Swapping antibody side chains against an Acinetobacter Knr4/Smi1-like domain-containing protein

Target, whose residues carry no prefix: MTLLKTHIEFRSDNFPPTSEEKEEWDRQIWGHTLAKYLSEELPKYGLNVSDFINEDWGYLIPLADEKFKGIWVGCNHYQEYENGFWVFIDPCRPIIKKGFFKKIDISEQLTFVADILNEILTSNPEIYAQHWWDEKDMKLIGE

Starting Fv, with heavy (H:) and light (L:) chains each numbered sequentially: VH: EVQLQESGTELVKPGASVKISCKASGYSFEFYKMHWVKQRPEQGLEWIGYIIALITYTKYNEKFKVKATLTADQSSSTAYMQLNSLTSEDSAVYFCKRGPRVDDPIDYWGQGTTLTVSS VL: DIELTQSPSSLSASLGGKVTITCKASQDIRGNLGWYQHKPGKGPRLLIHYASELLPGIPSRFRGSGSGRDYSFSISNLEGGDIATYYCLQYLRGETFGGGTKLEIK

All structures and binding outcomes here are computed, not measured.

Is H:S28R/H:K59F harmful or helpful?

Prediction: harmful, so the start remains the running best. H:S28 in CDR-H1 touches target E108, and H:K59 in CDR-H2 forms a salt bridge with E119. Phenylalanine cannot keep that charge pair, but the mutant has no reliable pose to show which swap hurts.

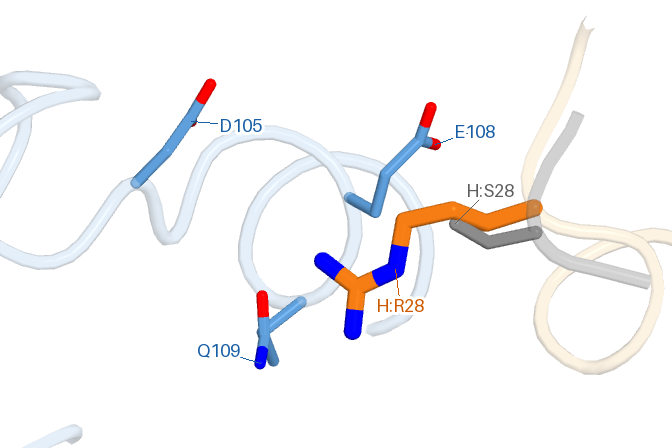
H:S28R near target D105, E108 and Q109, with the old side chain gray, the new orange and target residues blue. The close-ups each come from a single predicted structure, whose polar contacts are dashed; a bond that most other predictions lack is treated as absent in the text.

What happens to binding with H:L54N/H:V102Q?

Prediction: it weakens. H:L54 in CDR-H2 rests against K67, F68 and F112, while H:V102 in CDR-H3 meets K5, D115, N118 and W132. Polar amides may suit these partly aromatic surfaces poorly, though the mutant's placement is uncertain.

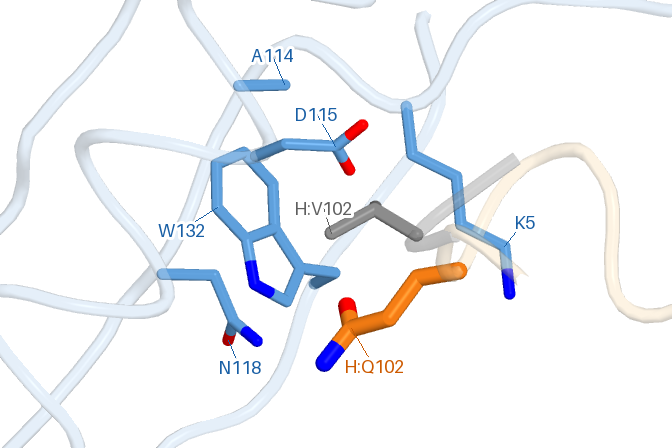
H:V102Q laid onto the earlier pose, with target K5, A114, D115, N118 and W132.

Is H:K33F affinity-enhancing, affinity-reducing or neutral?

Prediction: strongly enhancing, and it becomes the running best. This CDR-H1 position trades a salt bridge with E119 for a ring against helical D115 and I116. H:Y50 also settles against E119, and H:V102 against A114. Covering I116 with a nonpolar group is probably worth more than the charge pair.

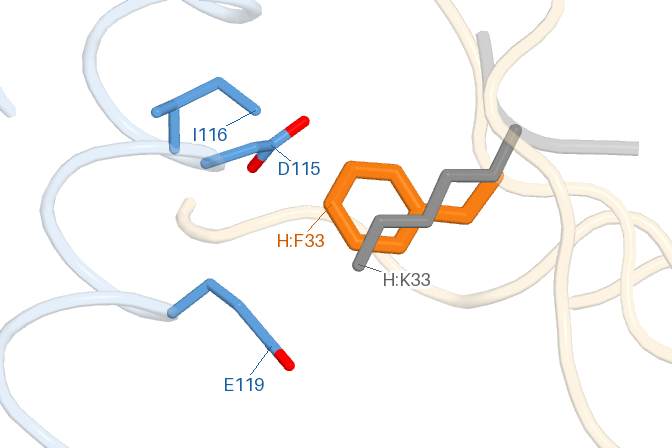
H:K33F with target D115, I116 and E119.

Does H:Y32H show enhanced affinity over the running best?

Prediction: no, comparable, and it is not kept. The CDR-H1 tyrosine hydrogen-bonds to E108, which histidine only grazes. That bond seems to contribute little.

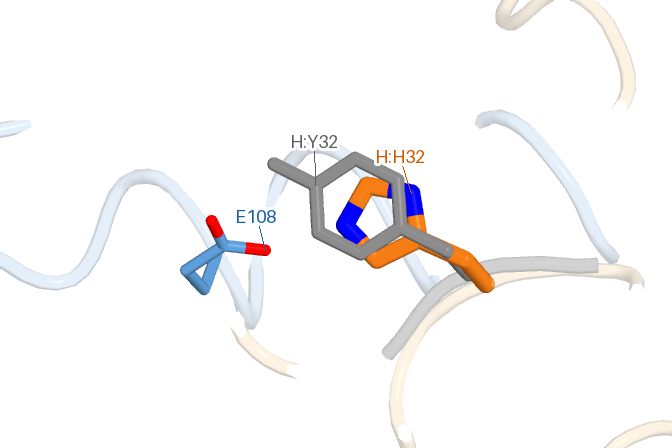
H:Y32H with target E108.

True or false: H:F33Y changes binding very little.

Prediction: false; binding deteriorates sharply. Tyrosine only brushes D115, I116 and E119, and H:Y50 loses its close fit against E119. The added hydroxyl probably crowds the site or is costly to bury.

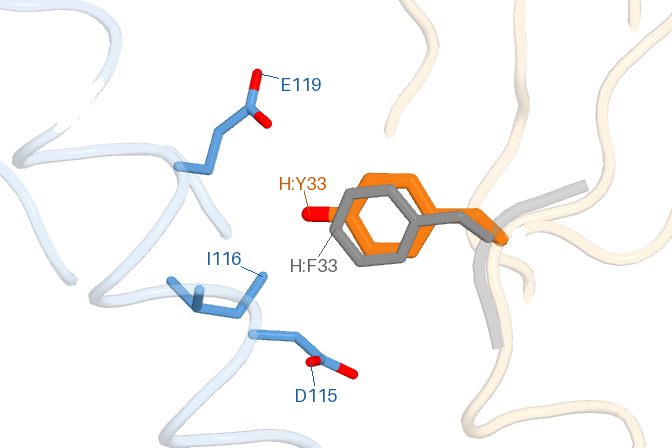
H:F33Y with target D115, I116 and E119.

Does H:Y32K/H:I55L/H:R101Y help or harm?

Prediction: it harms. H:K32 loses the E108 hydrogen bond. In CDR-H2, H:L55 keeps Y45 and G46 and adds F112. In CDR-H3, H:Y101 still touches D115 but gives up arginine's salt bridge there and its T111 contact. The losses may outweigh the gains, but no swap is isolated.

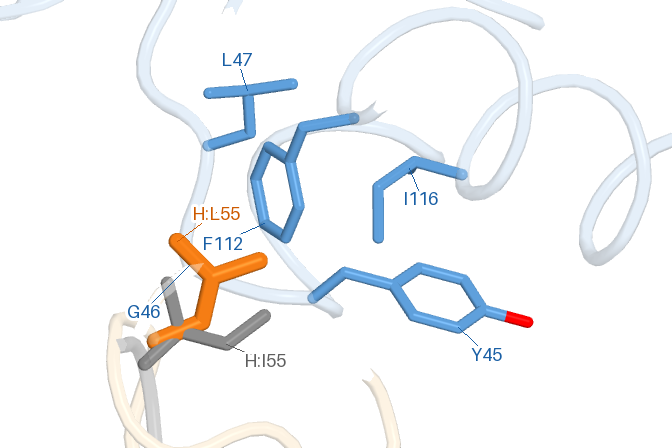
H:I55L with target Y45, G46, L47, F112 and I116.

How does binding respond to H:R101Y/H:V102I?

Prediction: it gets much weaker. H:R101 pairs with D115, while H:V102 fits among K5, A114, N118 and W132, its backbone bonded to D115. A ring beside a larger branched residue may overfill this area, but no dependable pose supports that guess.

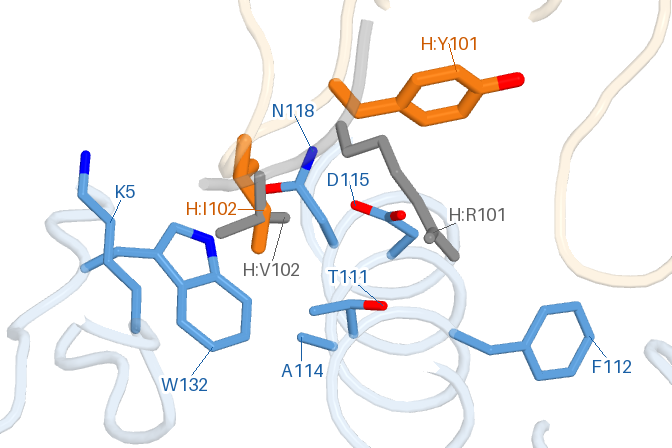
H:V102I and H:R101Y with target K5, T111, F112, A114, D115, N118 and W132.

Classify H:F31V as affinity-enhancing, affinity-reducing or neutral.

Prediction: strongly reducing. The CDR-H1 phenylalanine spans K67, E108, Q109 and F112, whereas valine reaches only F112. Being nonpolar is apparently insufficient without the ring's breadth.

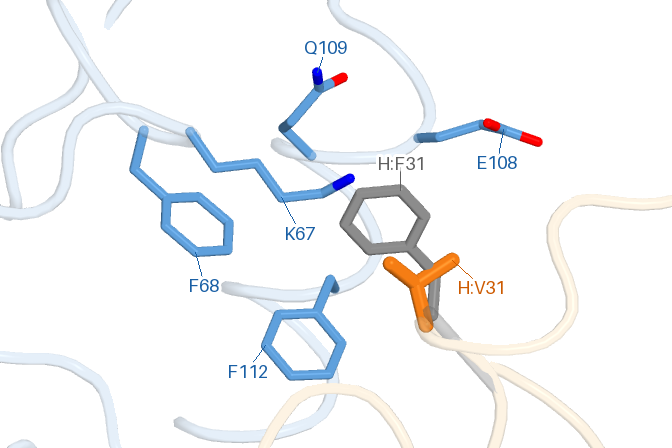
H:F31V with target K67, F68, E108, Q109 and F112.

Does H:Y57K/H:R101T/H:D103N bind better than the running best?

Prediction: yes, and all three swaps carry forward. H:K57 in CDR-H2 still lies against Y45. H:T101 keeps T111 and D115 without the salt bridge. H:N103 in CDR-H3 retains target L4 and the T111 hydrogen bond, and bonds to the K5 backbone. Elsewhere, H:E30 gains a salt bridge with K67 and the H:S28 backbone bonds to E108. Removing a negative charge near D115 may help, but credit belongs to the set.

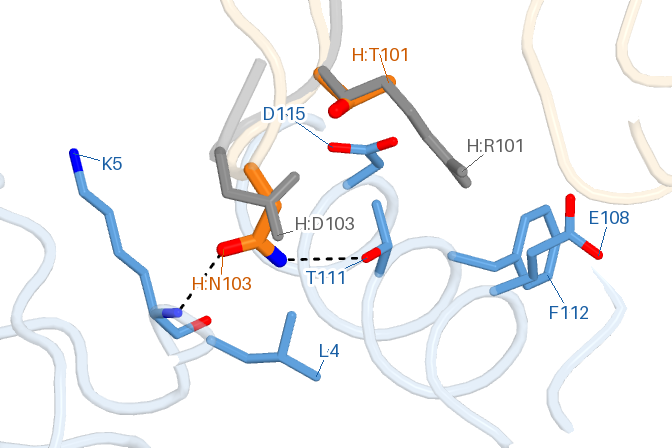
H:D103N and H:R101T with target L4, K5, E108, T111, F112 and D115.

True or false: H:I55S/L:N32R leaves binding much as it is.

Prediction: true, and neither swap is kept. Serine loses G46 but stays against Y45 and hydrogen-bonds to its backbone, while H:I52 gains contact with Y45. In CDR-L1, arginine only skims Q130, where asparagine had no steady contact. The changes may roughly cancel.

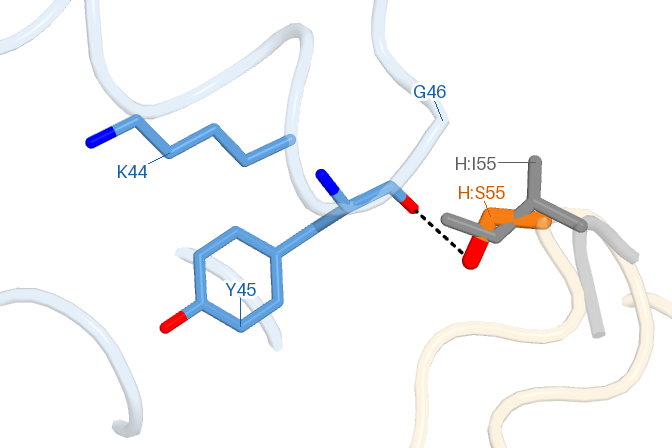
H:I55S with target K44, Y45 and G46.

Is H:Y32E/H:N103S/L:R93H helpful or harmful?

Prediction: harmful. H:E32 loses E108, plausibly through charge repulsion. H:S103 leaves target L4 and K5, bonding instead to D115 and the T111 backbone, and H:L54 loses K67 and F68. In CDR-L3, histidine engages T122 and S123 more closely than arginine did, apparently without compensating.

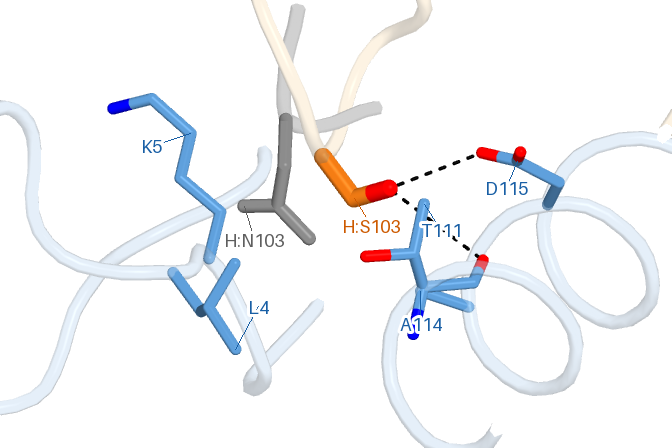
H:N103S with target L4, K5, T111, A114 and D115.

What happens if we go with H:S28T/H:Y32H?

Prediction: binding is roughly unchanged, and the running best stands. Threonine preserves serine's hydrogen bonding to E108, as its hydroxyl allows. Histidine again loosens contact with E108, at no evident cost.

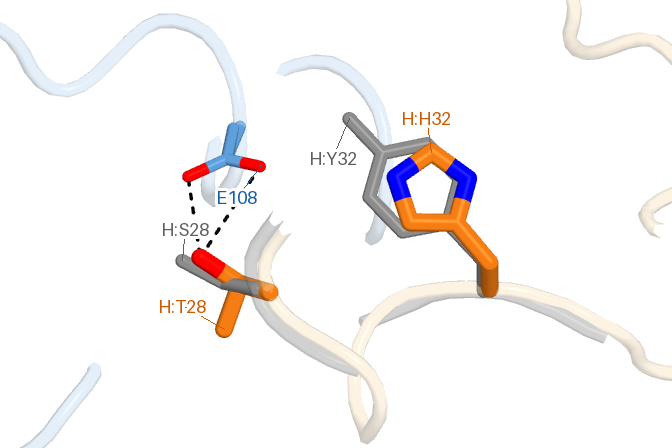
H:S28T and H:Y32H with target E108.

Is H:I55S/L:R30N affinity-enhancing, affinity-reducing or neutral?

Prediction: enhancing, giving a new running best. H:S55 keeps Y45, while H:I52 gains Y45 and H:L54 takes over G46. In CDR-L1, position 30 exchanges contact with Y128 for a hydrogen bond to the Q130 backbone. The earlier H:I55S mutant was neutral, which points toward L:R30N, although neither swap is tested alone.

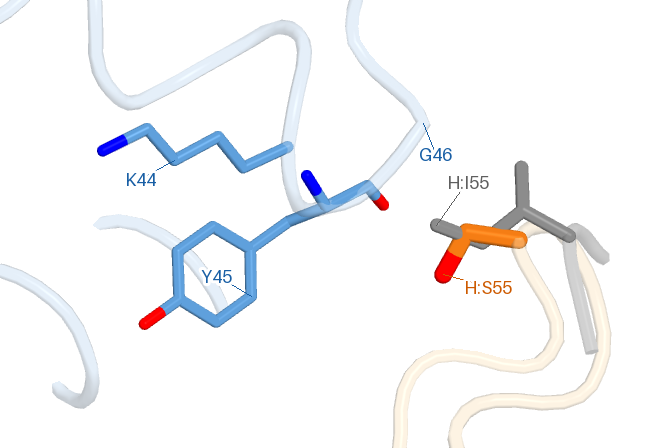
H:I55S with target K44, Y45 and G46.

Does L:N30L improve affinity over the running best?

Prediction: no, it is comparable, so asparagine stays. Leucine replaces the backbone hydrogen bond with packing against A129 and Q130. This target loop seems to accept either kind of contact.

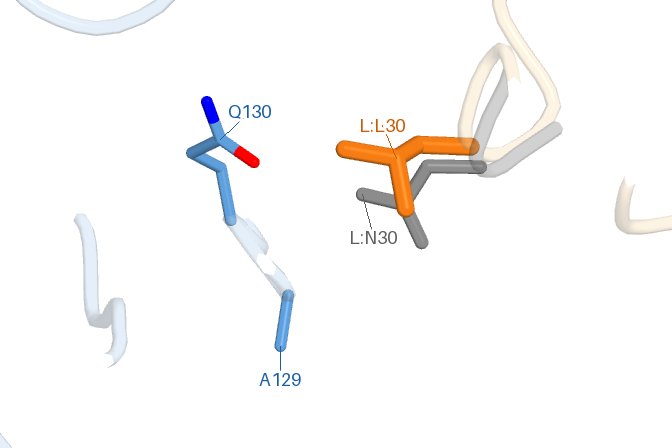
L:N30L with target A129 and Q130.

True or false: H:S28T/H:T101R makes little difference to binding.

Prediction: true, and it is set aside. H:T28 again preserves the E108 bonds. Arginine restores the D115 salt bridge and hydrogen-bonds to T111, yet brings no net gain, perhaps because desolvating the charges and restraining a long side chain offset it.

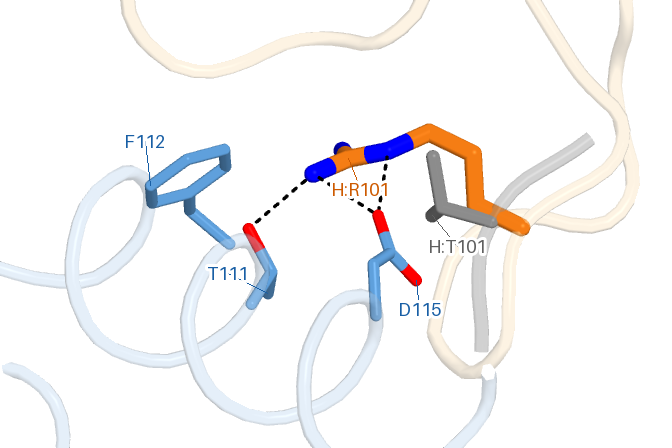
H:T101R with target T111, F112 and D115.

Is H:Y50N/H:I52Y harmful or helpful?

Prediction: harmful. In CDR-H2, H:Y50 both leans on and hydrogen-bonds to E119, whereas the shorter asparagine makes no lasting target contact. H:Y52 keeps F112 but trades Y45 for I116. Losing E119 is a plausible cause, though the swaps are not separated.

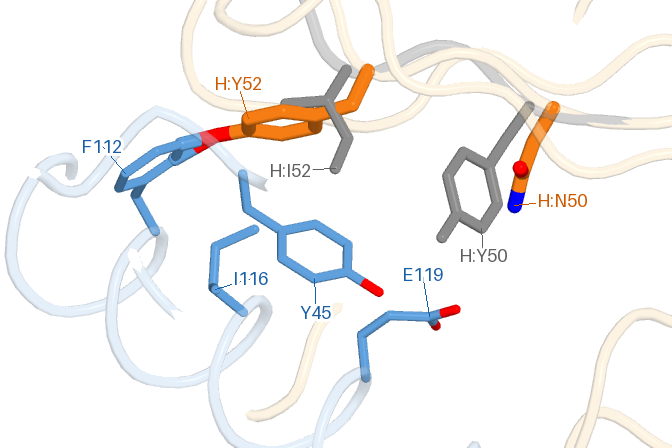
H:I52Y and H:Y50N with target Y45, F112, I116 and E119.

The best design overall carries H:K33F/H:I55S/H:Y57K/H:R101T/H:D103N/L:R30N and is predicted to bind far better than the start, with a confidently modelled interface.

Final sequence: VH: EVQLQESGTELVKPGASVKISCKASGYSFEFYFMHWVKQRPEQGLEWIGYIIALSTKTKYNEKFKVKATLTADQSSSTAYMQLNSLTSEDSAVYFCKRGPTVNDPIDYWGQGTTLTVSS VL: DIELTQSPSSLSASLGGKVTITCKASQDINGNLGWYQHKPGKGPRLLIHYASELLPGIPSRFRGSGSGRDYSFSISNLEGGDIATYYCLQYLRGETFGGGTKLEIK

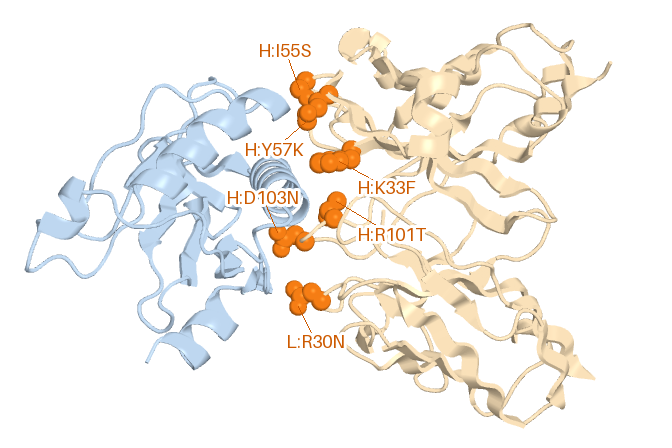
The final complex, with the target pale blue, the binder pale orange and side chains differing from the start as orange spheres.

The predictions favor close packing along the target helix containing E108 to E119. The clearest requirements are phenylalanine at H:31, spanning K67 and F112, and phenylalanine at H:33, against D115 and I116. Avoid valine at the former and lysine or tyrosine at the latter.

Evidence from combined swaps, which is less certain, favors keeping H:Y50 and H:K59 for E119, aliphatic H:I52 and H:L54 around F112, compact H:V102 near W132, and neutral H:N103 for the K5 backbone. It argues against tyrosine at H:101 and charged residues at H:32.

The models allow more freedom elsewhere: serine or threonine at H:28, tyrosine or histidine at H:32, threonine or arginine at H:101, and asparagine or leucine at L:30. Although the helix is acidic, the predictions do not reward salt bridges for their own sake; a well-fitting side chain appears to matter more.